Designing a nanobody against a bacterial nucleotidyltransferase domain-containing protein

Our target is a bacterial nucleotidyltransferase domain-containing protein: MNANVLTKATDILKKAGCTEVYLFGSQATGHAHANSDVDLGVFGLSPSLFFRTHFELENALNMKVDLVDFDYERSFYEMLNSIGELKKIG

Our starting binder is this nanobody: QLQLVESGGGLVQAGGSLRLSCTASGSASYMGWFRQGPGKEREFVASIRVSSGETYYVDSVKGRFTISRDNAKNTLYLQMNSLKSEDTAVYYCAALSYTDYKTKYHWGKGTRVTVSS

In silico complex, binder last:
Amino acid sequence: MNANVLTKATDILKKAGCTEVYLFGSQATGHAHANSDVDLGVFGLSPSLFFRTHFELENALNMKVDLVDFDYERSFYEMLNSIGELKKIG
Amino acid sequence: QLQLVESGGGLVQAGGSLRLSCTASGSASYMGWFRQGPGKEREFVASIRVSSGETYYVDSVKGRFTISRDNAKNTLYLQMNSLKSEDTAVYYCAALSYTDYKTKYHWGKGTRVTVSS
Repeated sequence: MNANVLTKATDILKKAGCTEVYLFGSQATGHAHANSDVDLGVFGLSPSLFFRTHFELENALNMKVDLVDFDYERSFYEMLNSIGELKKIG
Repeated sequence: QLQLVESGGGLVQAGGSLRLSCTASGSASYMGWFRQGPGKEREFVASIRVSSGETYYVDSVKGRFTISRDNAKNTLYLQMNSLKSEDTAVYYCAALSYTDYKTKYHWGKGTRVTVSS
């Protein structure tokens, strides 16, 4: 996945109100393949904006996106952080 | 295999009302309505978070459209009032499943709404 995709994703998420943006999964480890999903985790996204923001991401990136709201999935964030599998991108 | 079936589209005069329905074959975390007007990209209209009932609307429909859901019937509604010609579009029901930190989008086939002046 190229840096332009990450910049576009971060811009969309920051515009939606996110305070922190993280990449995880195969894209974060650098072993992504052509059909790999983009796994993104965020803080600060209003729950009411989740559906619209997810649609906007997939439309803009033309890629499958898994979006996790870390404000609601705090234990998942802590687990990923503890094993070093998060990369902050915004 | 979440399936979504829309109904309720049709021809209506400006200022009129229509109610769209969407029946889902299973559960989802979010449900919503999107639309695609002539020569335009598909755009978000409204959504509801199934667990809380919390709603969100694009500004152009706020105050005119109401999204709601009947949990017992697993049916999503869009009440469209004060319709304008700019509301002419194919309206798509959509659902977002969220399981094990994976998200998956499901789309209906769409129902056509034409608003004549």

Let's get to know the site. On the target, a helical stretch presents Pro47, the aromatic side chains of Phe50, Phe51, His54 and Phe55, and the positively charged Arg52. Then come Lys64, a strand running from Val65 through Asp66 to Val68, and finally Glu73 in a loop and Phe76 in a helix.

Every structure and every ranking you will meet is computed, and none is measured. Residues are counted sequentially along each chain, without antibody numbering. Each round makes one substitution in the current lead, meaning the best design so far.

1. We begin with p.Gly32Ser, and the design ranks far lower than the starting nanobody. The binder's Gly32 only grazes target Phe51, and with serine the complex cannot be modelled reliably. Perhaps there is no room here for a side chain, but we have no trustworthy contacts to check that against.

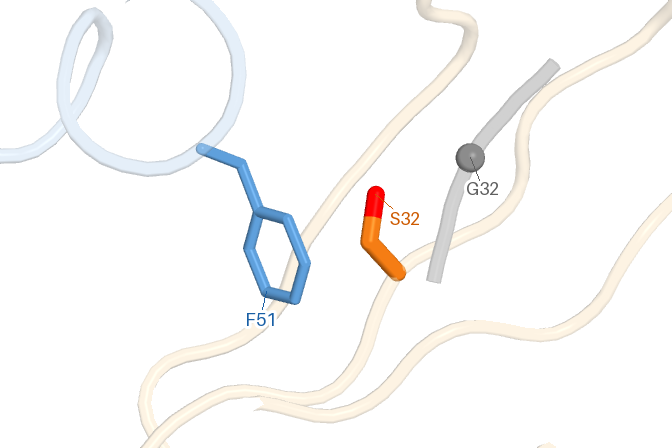
The p.Gly32Ser substitution beside target Phe51, with the old residue in gray, the new side chain in orange and target residues in blue. In every panel, a dashed line is a polar contact in that particular model; a bond that most other predictions lack is treated as absent in the text.

2. Next comes p.Tyr105Trp, which ranks far higher and becomes the current lead. Tyrosine lies against target Phe51, His54 and Phe55 and hydrogen-bonds to the Phe51 backbone. Tryptophan keeps those neighbours but bonds to His54 instead, and its broader ring plausibly covers this aromatic patch better. The rest of the interface adjusts too. Binder Tyr98 engages target Glu73 and binder Phe44 reaches target Phe51, while the binder's Arg42, Tyr56 and Thr103 give up some contact.

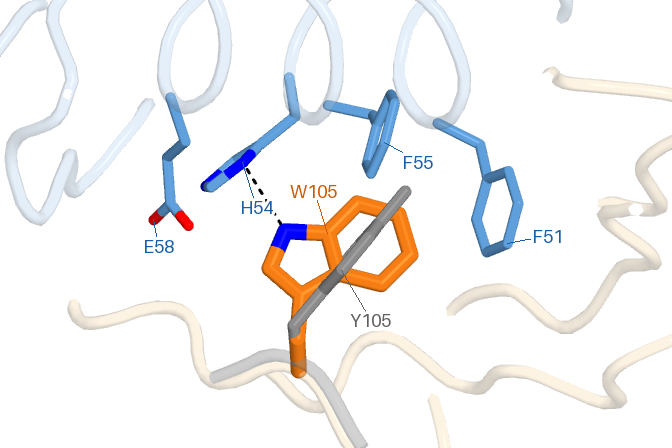
The p.Tyr105Trp substitution with target Phe51, His54, Phe55 and Glu58.

3. With p.Leu96Pro, the design ranks far lower than the current lead. Leucine nestles against target Phe50, Phe51 and His54, whereas the proline variant yields no dependable arrangement of the two proteins. Proline has less reach and constrains the backbone, so both packing and local shape may suffer.

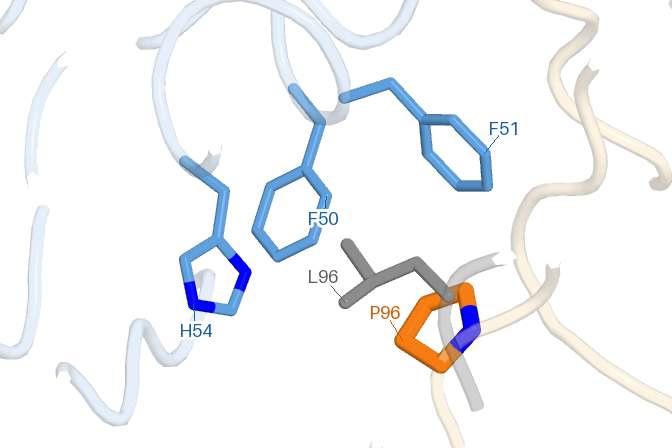
The p.Leu96Pro substitution among target Phe50, Phe51 and His54.

4. Now take p.Thr103Ser: it ranks far lower. Threonine rests against target His54 and hydrogen-bonds to it, while also making backbone hydrogen bonds with target Lys64, Val65 and Asp66. Serine keeps these bonds and adds another to Asp66, but loses the His54 packing. Binder Tyr98 also leaves target Glu73 for Phe50. The missing methyl group seems to matter more than the hydrogen bonds gained here and elsewhere.

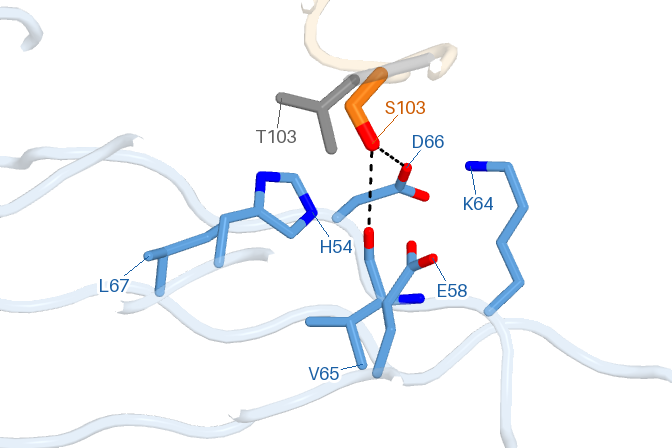
The p.Thr103Ser substitution with target His54, Glu58 and Lys64 through Leu67.

5. The substitution p.Lys102Arg ranks about level with the current lead, so lysine stays. Both side chains touch target Asp66 and form a salt bridge with it. Arginine also bridges to target Asp37, but that extra pairing brings no evident advantage.

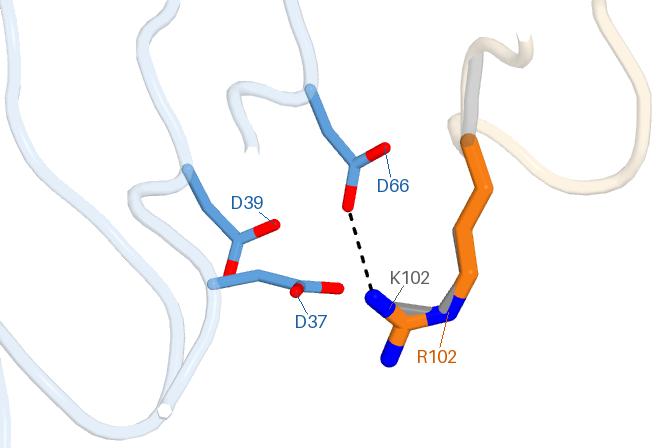
The p.Lys102Arg substitution near target Asp37, Asp39 and Asp66.

6. What about p.Thr103Tyr? It ranks far lower. The ring lies against target Phe50 and His54, but threonine's hydrogen bonds to His54 and to the target backbone disappear, and binder Tyr101 loses touch with target Val68. The likely trouble is bulk, which would hold this part of the binder away from the strand.

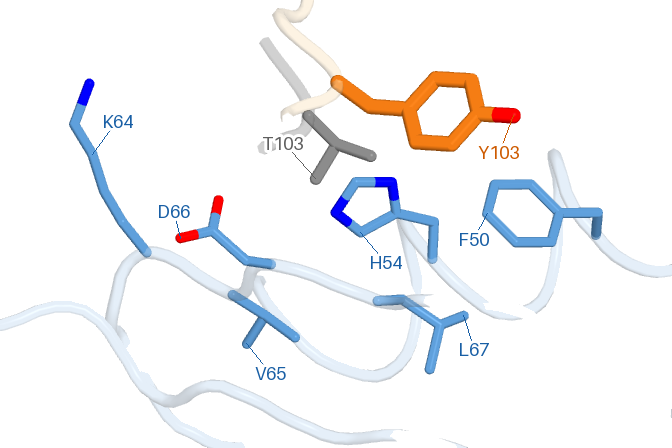
The p.Thr103Tyr substitution with target Phe50, His54 and Lys64 through Leu67.

7. We turn to p.Tyr101Leu, which ranks lower. Leucine meets the same target residues as tyrosine, namely Val68, Glu73 and Phe76. The difference appears nearby, where binder Tyr98 lets go of Glu73. Binder Thr103 gains a hydrogen bond to target Asp66, apparently without making up the loss.

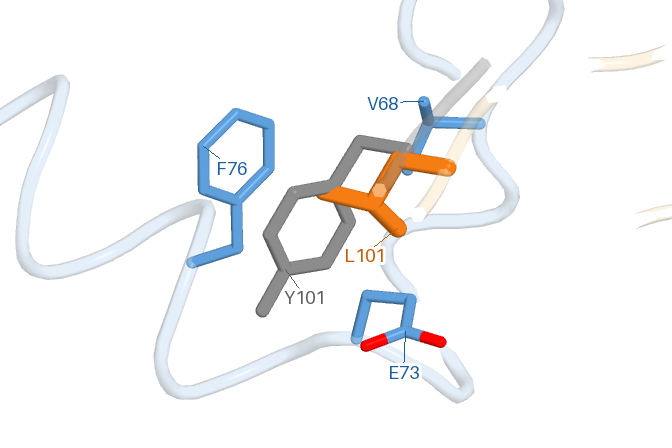
The p.Tyr101Leu substitution beside target Val68, Glu73 and Phe76.

8. The design carrying p.Tyr98Phe ranks far lower. Tyrosine leans on target Glu73 and hydrogen-bonds to it, while phenylalanine merely brushes target Leu67. Since the two differ only by a hydroxyl, that group probably secures the ring against the glutamate.

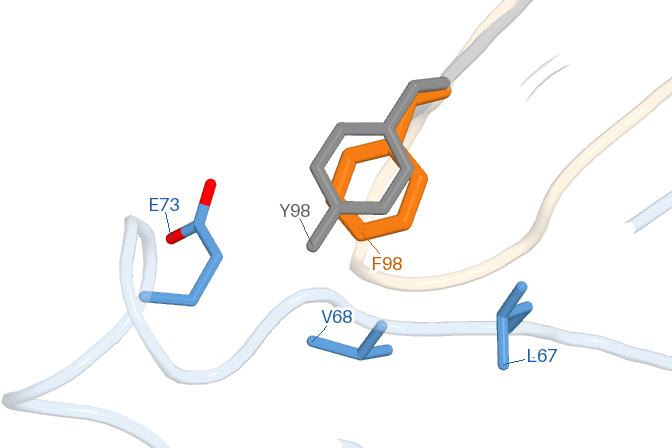
The p.Tyr98Phe substitution with target Leu67, Val68 and Glu73.

9. This round brings p.Tyr101Trp, and it ranks far lower. Tryptophan retains the packing with target Val68, Glu73 and Phe76 and makes its own hydrogen bond to Glu73. Meanwhile, binder Tyr98 loses its bond to that same glutamate. It looks like a poor exchange, and it reminds us to check the neighbours whenever a new bond appears.

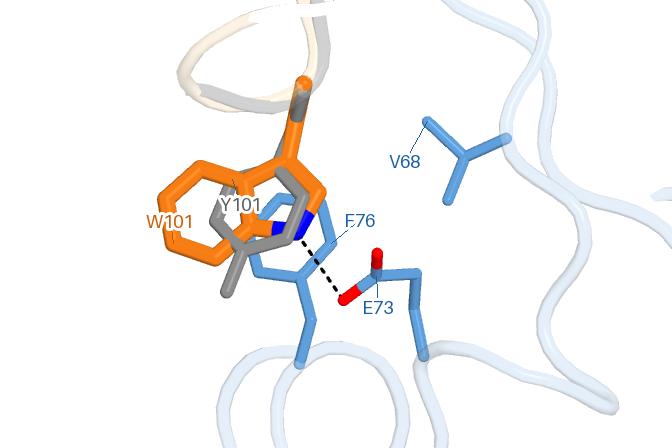
The p.Tyr101Trp substitution beside target Val68, Glu73 and Phe76.

10. With p.Tyr101Val, the nanobody ranks far lower. Valine still touches target Val68 and Phe76 but no longer reaches Glu73, and binder Tyr98 detaches from Glu73 as well. Hydrogen bonds gained by binder Tyr56 and Thr103 do not rescue the design. A short side chain seems to leave this corner of the site poorly covered.

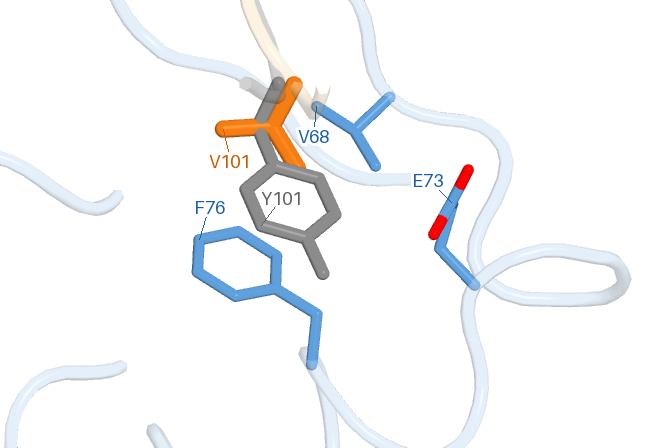
The p.Tyr101Val substitution with target Val68, Glu73 and Phe76.

11. Next, p.Tyr98Asn ranks lower than the current lead. Asparagine can form hydrogen bonds, but it finds no lasting partner on the target, presumably being too short to reach Glu73 as tyrosine does. The contacts do not explain why it costs less than phenylalanine.

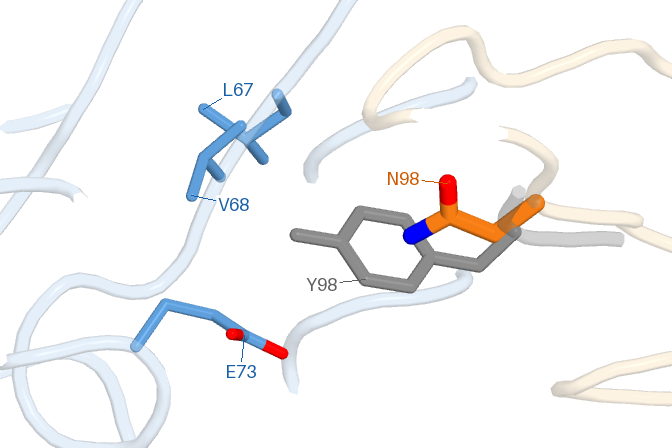
The p.Tyr98Asn substitution near target Leu67, Val68 and Glu73.

12. Consider p.Lys102Glu, which ranks far lower. Glutamate still touches target Asp66, but the salt bridge is gone, as is the hold of binder Tyr98 on target Glu73. Two negative charges now sit together. Repulsion is a reasonable explanation, and it fits the tolerance for arginine here.

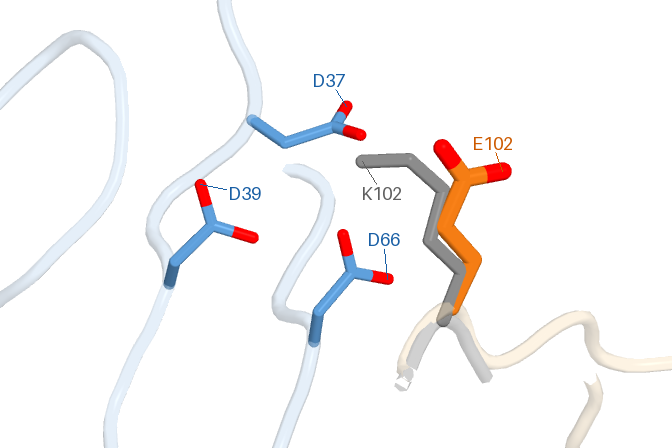
The p.Lys102Glu substitution near target Asp37, Asp39 and Asp66.

13. Now we have p.Tyr56Asp, and the design ranks higher, taking over as the current lead. Tyrosine lies across target Ser48, Leu49 and Arg52. Aspartate keeps the Ser48 contact and forms a salt bridge with Arg52, while the backbone of binder Tyr57 gains a hydrogen bond to that arginine. Matching the charge appears to be worth more than the ring's packing.

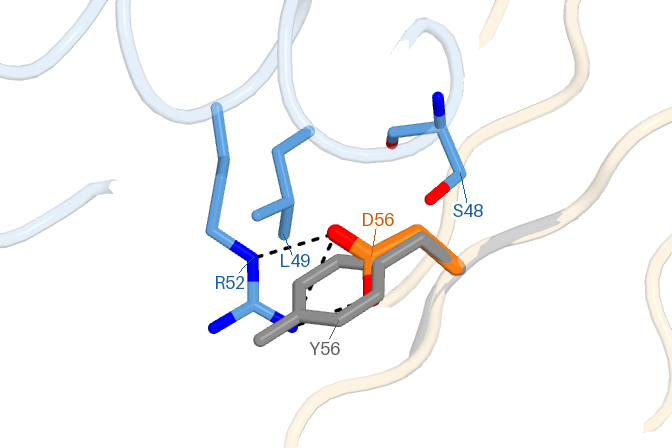
The p.Tyr56Asp substitution with target Ser48, Leu49 and Arg52.

14. On that background, p.Thr103Leu ranks far lower. Leucine touches only target Phe50, giving up threonine's bonds to target His54 and the Lys64 to Asp66 backbone. Binder Tyr30 and Tyr98 lose their hydrogen bonds to the target too. Hydrophobic bulk, it seems, cannot stand in for a compact polar fit.

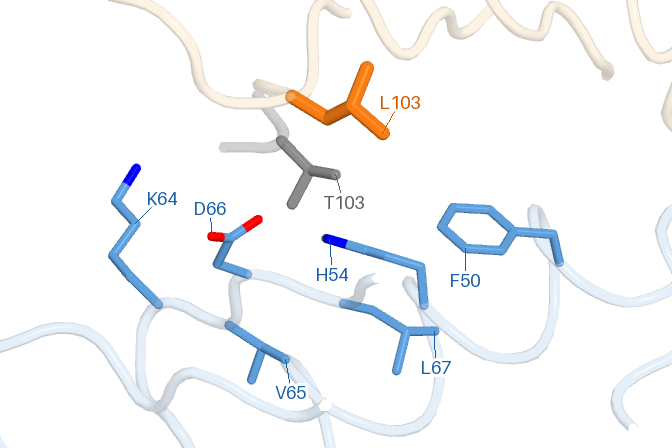
The p.Thr103Leu substitution with target Phe50, His54 and Lys64 through Leu67.

15. And p.Thr103Lys? This ranks far lower. Lysine likewise trades threonine's hydrogen bonds for contact with target Phe50. The disturbance spreads: binder Trp105 loses its bond to target His54, and binder Tyr98 and Tyr101 lose packing. Once more, the position appears too tight for a long side chain.

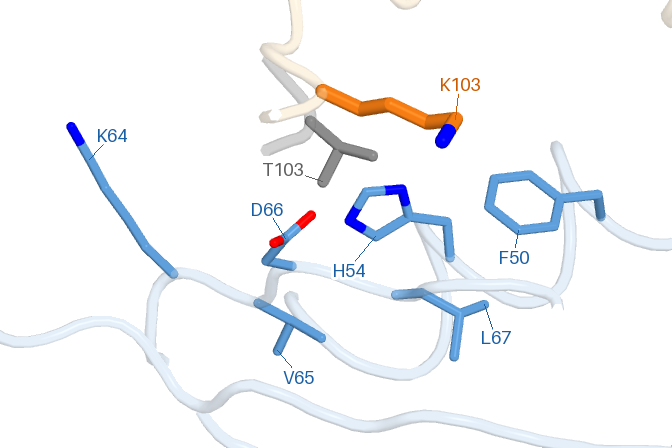
The p.Thr103Lys substitution with target Phe50, His54 and Lys64 through Leu67.

16. The substitution p.Tyr101Val returns, now with Asp56 in the binder, and ranks lower. As before, valine keeps target Val68 and Phe76, while both it and binder Tyr98 are out of contact with target Glu73. The penalty is milder against this lead, but its direction is the same.

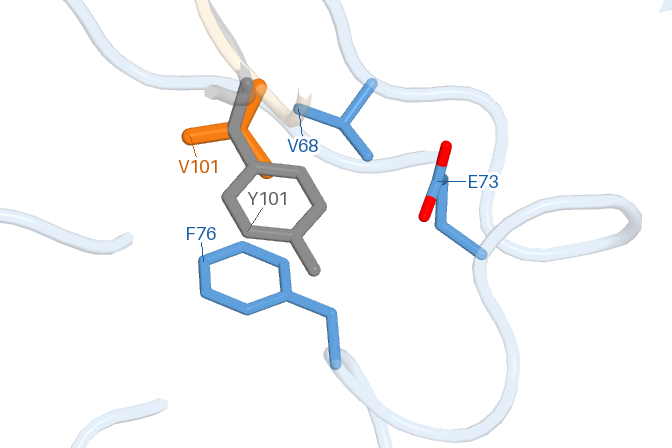
The p.Tyr101Val substitution beside target Val68, Glu73 and Phe76.

17. We come to p.Arg49Val, which ranks higher and is kept. Both arginine and valine rest against target Pro47, and binder Tyr30 loses a hydrogen bond to that proline's backbone. So the contacts alone do not account for the gain. A compact, nonpolar side chain may simply suit the proline ring better than a long, charged one.

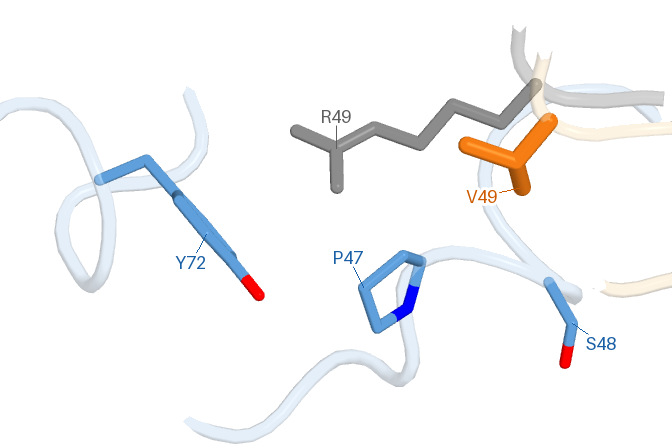
The p.Arg49Val substitution with target Pro47, Ser48 and Tyr72.

The best design overall therefore combines p.Tyr105Trp, p.Tyr56Asp and p.Arg49Val. It ranks far higher than the starting nanobody, and its interface is predicted with confidence.

Here is its sequence: QLQLVESGGGLVQAGGSLRLSCTASGSASYMGWFRQGPGKEREFVASIVVSSGETDYVDSVKGRFTISRDNAKNTLYLQMNSLKSEDTAVYYCAALSYTDYKTKWHWGKGTRVTVSS

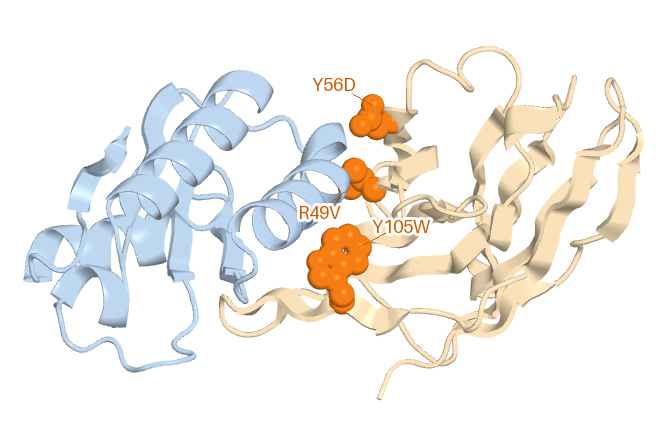
The final complex, with the target in pale blue, the binder in pale orange and the substituted side chains as orange spheres.

So what does this target want from a binder? First, the predictions favor broad nonpolar cover over target Phe50, Phe51, His54 and Phe55. Tryptophan at binder position 105 gives the largest predicted gain, combining that cover with a hydrogen bond to His54. The binder's Leu96 shares the patch, as do its Tyr30, Phe34, Phe44 and Trp107, although those aromatics are never varied here.

Second, they favor matching the local chemistry. That means aspartate at binder position 56 opposite target Arg52, lysine or arginine at binder position 102 opposite target Asp66, and valine over arginine at binder position 49 beside target Pro47.

Third, they favor a precise fit along the strand and the loop beyond it. Binder Thr103 is small enough to allow backbone pairing while still resting against target His54. Tyrosines are preferred at binder positions 98 and 101, the first bonding to target Glu73 and the second lying against target Glu73 and Phe76.

As for what to avoid in the binder, the predictions argue against serine at 32, proline at 96, a negative charge at 102, and either trimming or enlarging Thr103. They also disfavor every replacement tried at 98 and 101, each of which costs the hydrogen bond between binder position 98 and target Glu73.